Design review of a minibinder against a Chloroflexota nucleotidyltransferase domain-containing protein

The target is a nucleotidyltransferase domain-containing protein from Chloroflexota.

Target sequence: MHKDLRRHKLEEREVKLLLERMAGVLREIPGLIAAVLYGSVAEGLPFRDVDVALVVDRRVHPPDRDWELVNRVADRLEAGIPFPPDVHVVNDAPVALRYNVTKGKPFLVRDREAWYAFMERAWDMYFDFAPFARRYLEEMAGER

Starting binder sequence: MSERERIKALVVELAELVRENGDDDSGVPAILDVATPEQLERLIEKRRAKYAARAAAARRRRR

Computed backbone of the complex, before any changes:
């Protein structure tokens, strides 16, 4: 399909409207624990694609069929939003990706406890993985 | 104590725990804006248990 090669930038109100539209598009898809806008658009940065993470209920969506779910979600979003979607199921994604998803904007949350468990596991794994740079917390503590 | 002040205190506690046990605390500040106090309390408890187990294993290897 034709990709928009231009970079876009959205103001906060436009991001909120995008989140609401995406929630509407995905409302009827069963077995989603959470859907999360992450990446450049969630960070308020220029972007080409809208990054969407899916945290799924594995009783409904076994891992070997993730490609079918991703295709269905991408088709629905492409029809319903004015930017190209980039969709990933993140239940078993690499540590860094899971961590980045926790910093995103959840726009559909059907099982809050399972979503919180995903976040906590991602943070726990990230602390074992990510070396370097600890200065930021000392500045935050000094602000008390 | 406000919820934000409670979150900040818990983030500091978590970061100190991670750092004191040789792991990387660089990602801890970023969860300040997304974590609840209850999530942070669970994470701290889990981390304390992990580090206690790590210390016990290390003592067994040095015998």
């Amino acid at each position: 399909m034709h990709k928009d090669l231009r970079r876009h930038k959205l103001e906060e109100r436009e991001v909120k409207l995008l989140l609401e539209r995406m929630a509407g598009v995905l409302r009827e898809i069963p077995g989603l624990i959470a859907a999360v806008l992450y990446g450049s658009v969630a960070e308020g940065l220029p972007f080409r694609d809208v990054d969407v993470a899916l945290v799924v209920d594995r009783r409904v969506h076994p891992p070997d069929r993730d490609w079918e779910l991703v295709n269905r979600v991408a088709d629905r979003l492409e029809a319903g939003i004015p930017f190209p979607p980039d969709v990933h199921v993140v239940n078993d994604a690499p540590v860094a990706l899971r961590y980045n998803v926790t910093k995103g904007k959840p726009f559909l949350v059907r099982d809050r406890e399972a979503w919180y468990a995903f976040m906590e596991r991602a943070w726990d794994m990230y602390f074992d993985f990510a070396p370097f740079a600890r200065r930021y917390l000392e500045e935050m503590a000094g602000e008390r | 104590m406000s919820e934000r002040e409670r979150i900040k205190a818990l983030v500091v506690e978590l970061a100190e725990l991670v750092r004191e046990n040789g792991d990387d605390d660089s990602g801890v500040p970023a969860i300040l804006d997304v974590a609840t106090p209850e999530q942070l309390e669970r994470l701290i408890e889990k981390r304390r248990a992990k580090y206690a187990a790590r210390a016990a294993a290390a003592r067994r290897r040095r015998r």

All structures here are computed, and the effect of each sequence change is inferred from those predictions rather than measured.

R42Y, made in the starting binder, is predicted to destabilize the complex. R42, in the binder's third helix, forms a salt bridge with target E120, and with tyrosine there the binder cannot be placed reliably. Tyrosine can donate a hydrogen bond but has no positive charge, so the lost ion pair is a likely cause. The starting sequence remains the template for the next design.

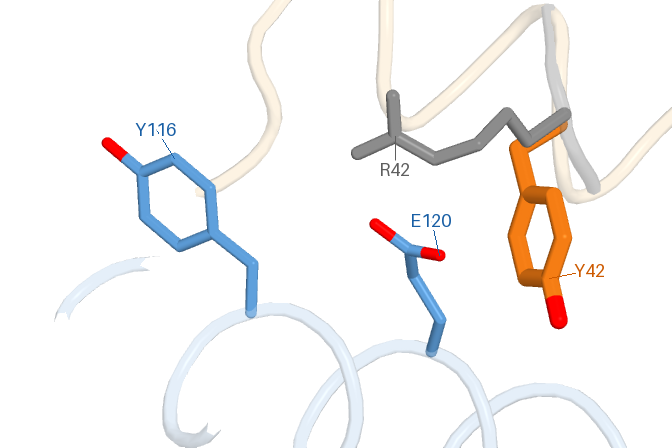
R42Y laid onto the earlier pose near target Y116 and E120, with the old side chain gray, the new one orange and target residues blue. These views use one predicted model apiece and draw its polar contacts as dashes; only those that persist from model to model count as bonds in the text.

The V11M/R47N design is a poorer predicted binder than the template. Binder V11, in the first helix, has no steady target contact. R47, in the third, forms salt bridges with target D124 and D128, hydrogen bonds to the D124 backbone and lies against F127. The variant's binding mode is uncertain. Short, neutral asparagine could hardly cover all those roles, which makes R47N the stronger suspect, although the two replacements are not separated.

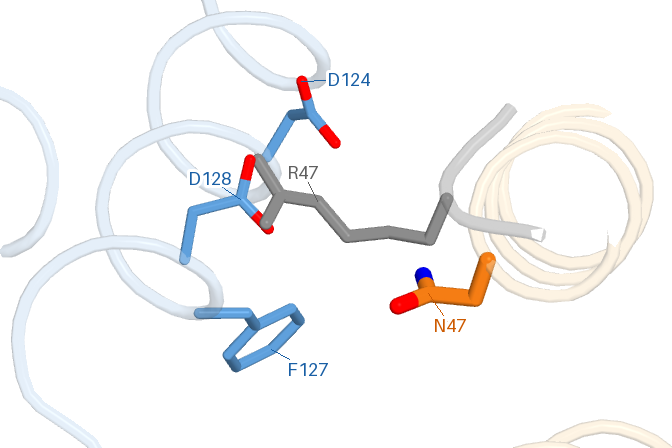
R47N beside target D124, F127 and D128.

G22D/D23Y, in the loop after the binder's first helix, is predicted to stabilize the complex. The old D23 sits close to target D128, a pairing of like charges that tyrosine removes. However, the new D22 brings its own negative charge near D128, where glycine had no steady contact. Y23 finds no consistent partner, and binder D24 loses touch with target A130. The contacts do not explain the gain. Both replacements enter the template.

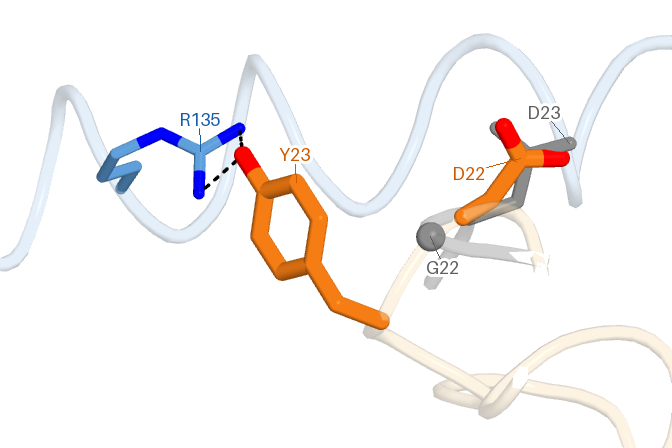
G22D/D23Y near target R135, with the old binder laid onto the new pose.

With Q39L, the design becomes a much poorer predicted binder. Q39, in the binder's third helix, nestles against target Y116, E120 and W123 and hydrogen bonds to E120. The leucine variant has no dependable docked position. Leucine could suit the aromatic neighbors, but its branched, nonpolar tip offers the carboxylate nothing, so this site probably needs a polar group as well as a good fit. The template keeps Q39.

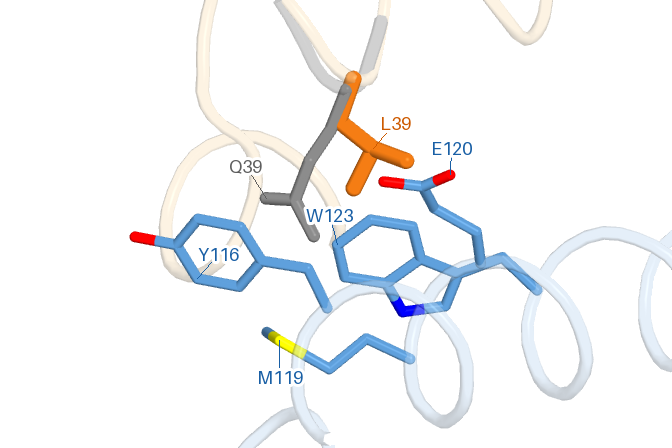
Q39L laid onto the earlier pose among target Y116, M119, E120 and W123.

A58E is predicted to destabilize the complex and is dropped. A58 lies late in the binder's third helix without a steady target contact, yet the variant's placement becomes uncertain. No lost contact accounts for this. Adding negative charge to a binder that faces an acidic patch is one possible explanation.

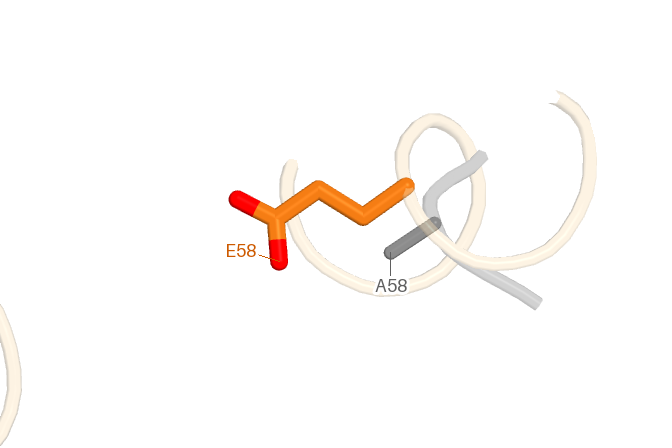
A58E, with no target residue close enough to be drawn.

D25P/R54I gives a far poorer predicted binder. Neither the binder's loop residue D25 nor its third-helix residue R54 touches the target consistently in this template, and the variant yields no trustworthy arrangement, so the contacts offer no explanation. Proline may restrict the loop, while isoleucine removes a positive charge and favors a helix less than arginine does. Neither replacement is kept.

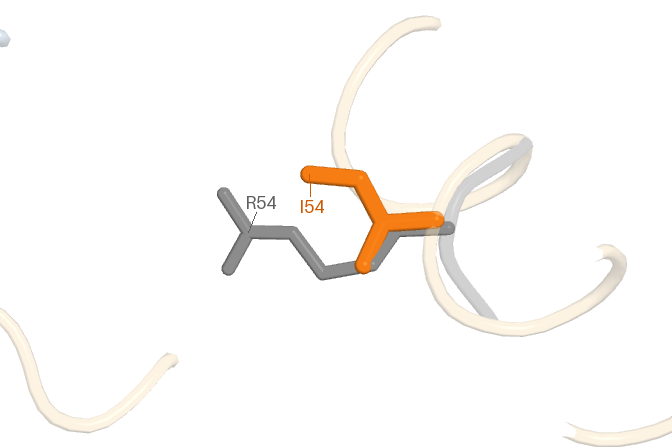
R54I laid onto the earlier pose, with no target residue near enough to be drawn.

I31L/K46R is a better predicted binder and becomes the template. In the binder's second helix, I31 touches target W123, whereas L31 reaches both W123 and F127. In the third helix, K46 pairs with target D124, whereas R46 bridges to both E120 and D124. Leucine's branch lies farther from the backbone and arginine's charged group is broader, so each plausibly spans its two partners more easily, though the credit cannot be divided.

Elsewhere, binder Y23, D24 and V34 gain contacts with target D128, A130 and K103, respectively. Binder D22 no longer crowds the like charge of D128, while a hydrogen bond from binder S26 to target R134 is lost.

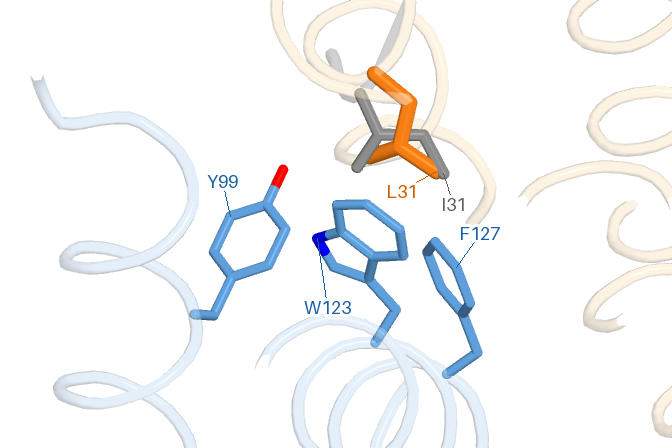
I31L beside target Y99, W123 and F127.

The pair L14F/R42K is predicted to destabilize the complex severely. In the template, L14 of the binder's first helix rests against target F127, and R42 pairs with target E120. The variant cannot be positioned with confidence. Phenylalanine may be too bulky here, or lysine may keep the charge without matching arginine's reach and hydrogen bonding. Either could be responsible, and both are discarded.

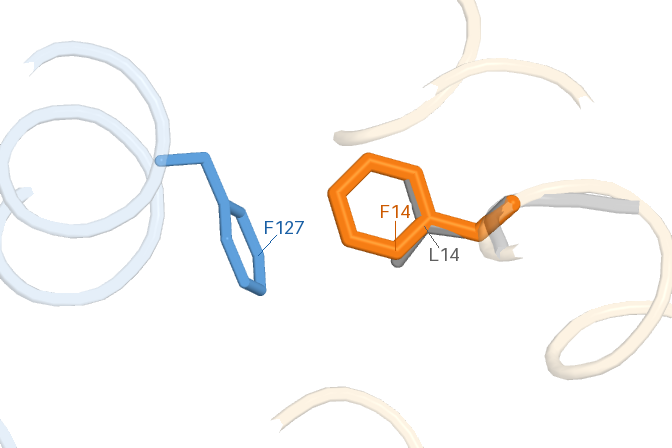
L14F laid onto the earlier pose next to target F127.

For L31Q/R46S, the result is a much poorer predicted binder. The design alters both the binder's hydrophobic contact with target W123 and F127 and its salt bridges to E120 and D124, and no clear binding mode remains. Glutamine puts a polar amide against aromatic rings, and serine is short and uncharged, so both may contribute. The template is unchanged.

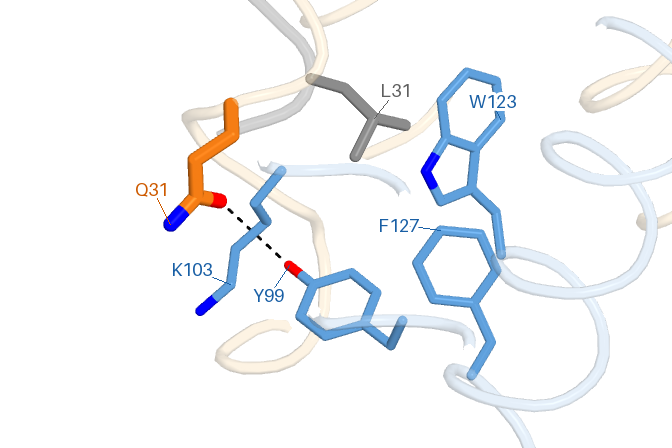
L31Q among target Y99, K103, W123 and F127.

R46H alone is predicted to destabilize the complex strongly, and the binder's placement is again doubtful. Histidine is shorter than arginine and mostly neutral at physiological pH, making it a weak substitute opposite target E120 and D124. Since the earlier lysine also forms a salt bridge from this position, the requirement appears to be a long, positive side chain. R46 stays.

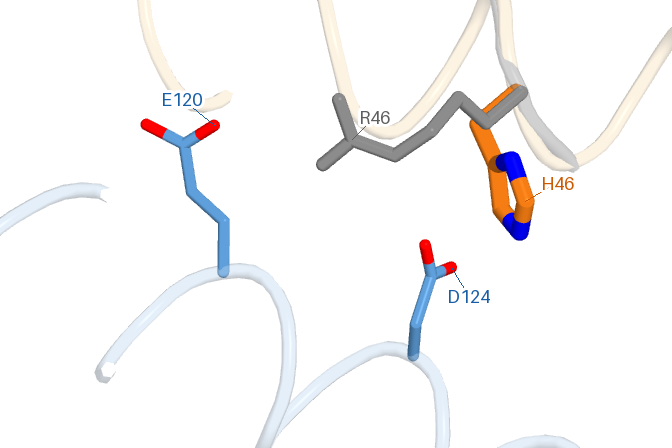
R46H laid onto the earlier pose opposite target E120 and D124.

I7V leaves the predicted stability of the complex essentially unchanged. Neither side chain at this position in the binder's first helix has a steady target contact, although binder Y23 loses its contact with target D128. Trimming one carbon away from the interface seems to be tolerated, but brings no advantage, and the template retains I7.

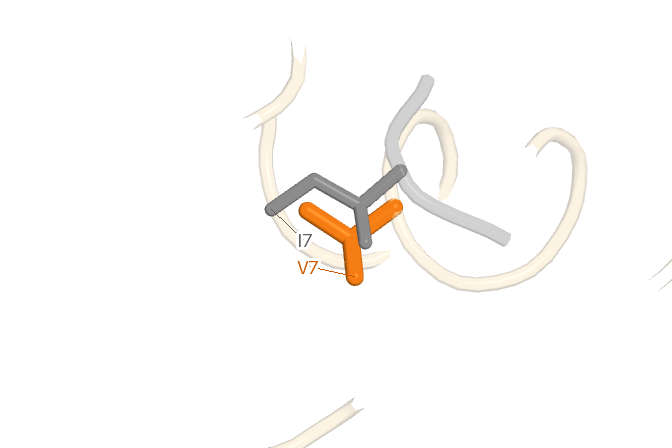
I7V, with no target residue within drawing range.

The A30I/R42M design is a markedly poorer predicted binder and is set aside. A30, in the binder's second helix, sits against target K103, and R42 supplies a salt bridge to target E120. The variant has no reliable pose. Isoleucine may crowd the space that alanine fits, while methionine offers length without charge. Tyrosine, lysine and methionine at position 42 all appear in poorer designs, suggesting a preference for arginine, though only tyrosine is tested alone.

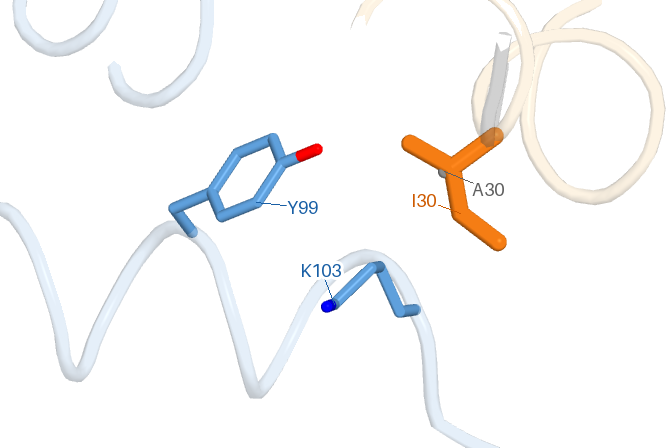
A30I laid onto the earlier pose near target Y99 and K103.

V18M is predicted to stabilize the complex substantially. V18, in the binder's first helix, touches target F127 in the starting design but has no steady contact in the current template. M18 reaches that ring. Methionine's longer, flexible side chain probably closes a gap, and its sulfur is well suited to an aromatic neighbor. The gain belongs to this single replacement, which joins the template.

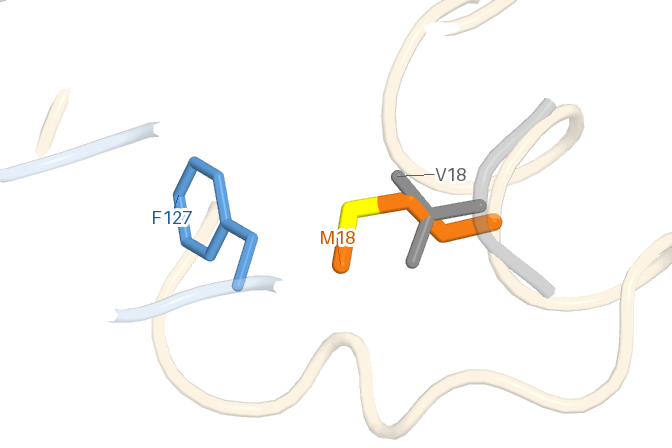
V18M next to target F127.

Combining L31V and R54Y produces a far poorer predicted binder. Binder V31 keeps the contact with target W123 but no longer reaches F127. Binder R54, which in this template lies against target F132, gives way to a tyrosine that hydrogen bonds to D128. New contacts from binder V34 to target M119 and from binder K50 to target D124 do not make up the difference. Reduced coverage of F127 is a plausible cause, but changing R54 may also matter. Neither replacement is carried forward.

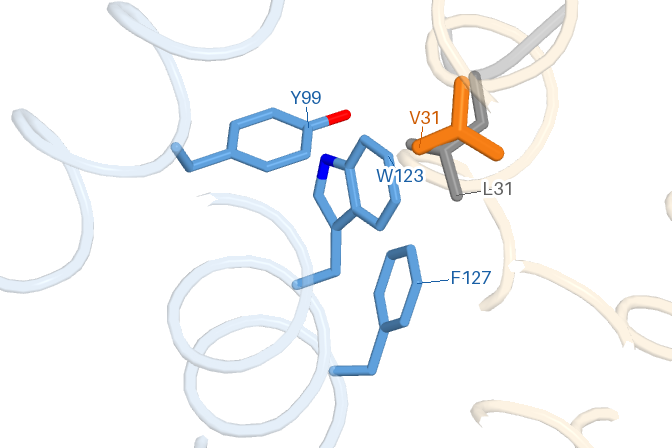
L31V beside target Y99, W123 and F127.

V28A is predicted to destabilize the complex. V28, in the binder's second helix, presses against target F127, which alanine only grazes. Binder L14 picks up a contact with that ring, while binder Y23 loses target D128. The missing methyl groups likely leave F127 less well enclosed, and the template keeps valine.

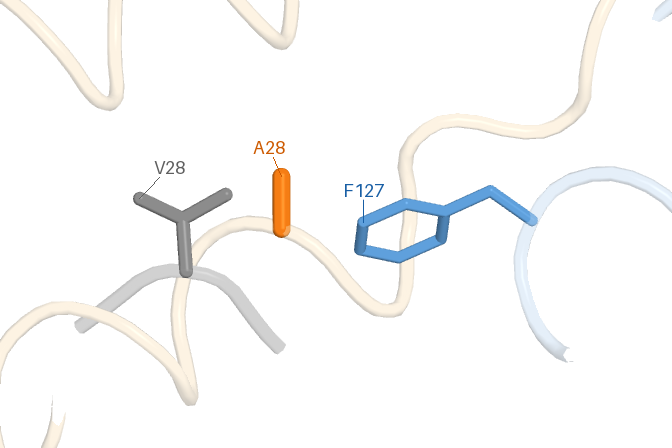
V28A next to target F127.

D22F/G27L makes a considerably poorer predicted binder. Binder position 22 has no steady target contact with either side chain. G27, in the binder's second helix, makes a backbone hydrogen bond to target Y99, whereas L27 lies against target Y126 instead and the binder shifts. Binder Y23, A30 and L43 lose their contacts with target D128, K103 and F127, respectively. Glycine probably permits a close approach that leucine blocks, although D22F is not ruled out. Both are dropped.

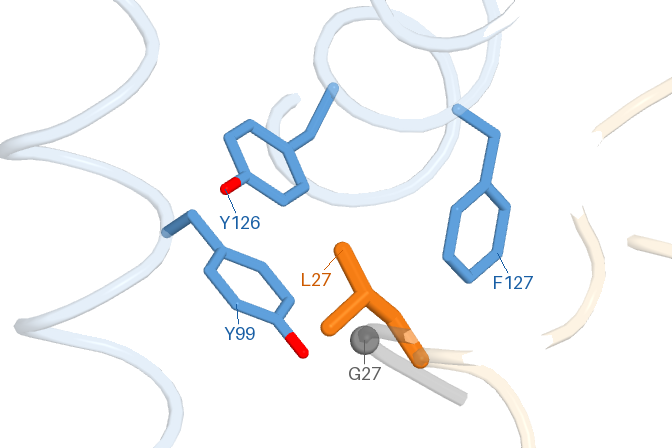
G27L among target Y99, Y126 and F127.

L31K/R47A is predicted to destabilize the complex greatly, leaving no credible docked arrangement. Lysine puts a charge where binder L31 covers target W123 and F127. Alanine removes the side chain with which binder R47 engages target D124, D128 and F127. Either change could account for the loss, and the template stands.

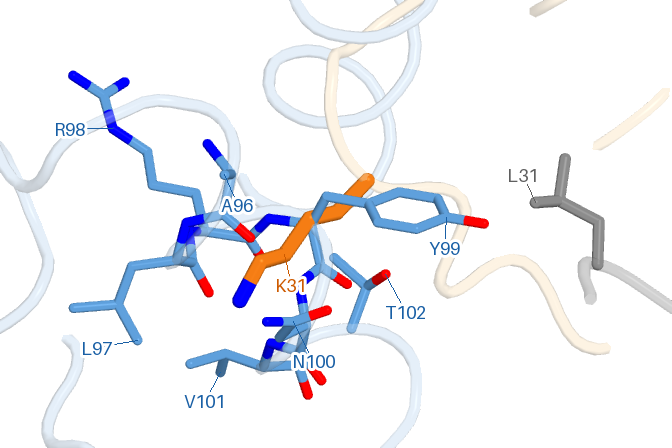
L31K laid onto the earlier pose, with target residues A96 through T102, including Y99.

With T36F, the design is a much poorer predicted binder. T36 sits in the loop between the binder's second and third helices and touches target Y116, while the variant's position is unresolved. A large ring may not fit here, or the turn may depend on threonine's hydroxyl to cap the next helix. The replacement is not retained.

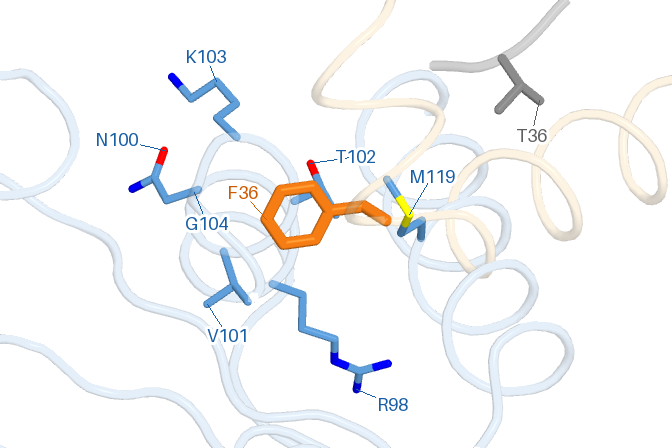
T36F laid onto the earlier pose, with target residues including R98, T102, K103 and M119.

The best design overall carries V18M/G22D/D23Y/I31L/K46R. It is a far better predicted binder than the starting sequence, and its interface is modelled with confidence.

Final binder sequence: MSERERIKALVVELAELMRENDYDDSGVPALLDVATPEQLERLIERRRAKYAARAAAARRRRR

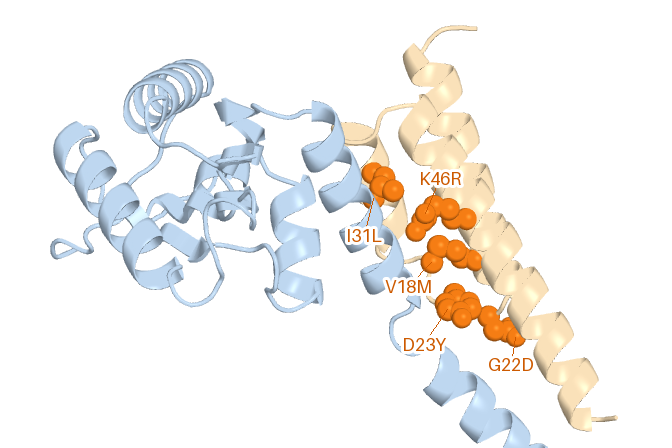
The final complex, with the target pale blue, the binder pale orange and side chains that differ from the start as orange spheres.

The predictions favor a binder that encloses target W123 and F127 with well-fitted hydrophobic side chains while meeting E120, D124 and D128 with long, positive ones. On the binder, M18, V28, L31 and L43 gather around F127, with L31 and L43 also covering W123. The support is most direct for methionine at 18 and for valine over alanine at 28. Along the third helix, R42 pairs with E120, R46 with D124, R47 with D124 and D128, and K50 with D128. Q39 adds a hydrogen bond to E120, and the predictions favor keeping it polar.

Small side chains appear preferable at binder G27, A30 and T36, near target Y99, K103 and Y116, although the evidence for the first two comes from paired replacements. The predictions argue against adding bulk at those sites, shortening or polarizing the side chains around F127, and replacing the interface arginines. Even positions without a steady contact call for care, as A58E and D25P/R54I show.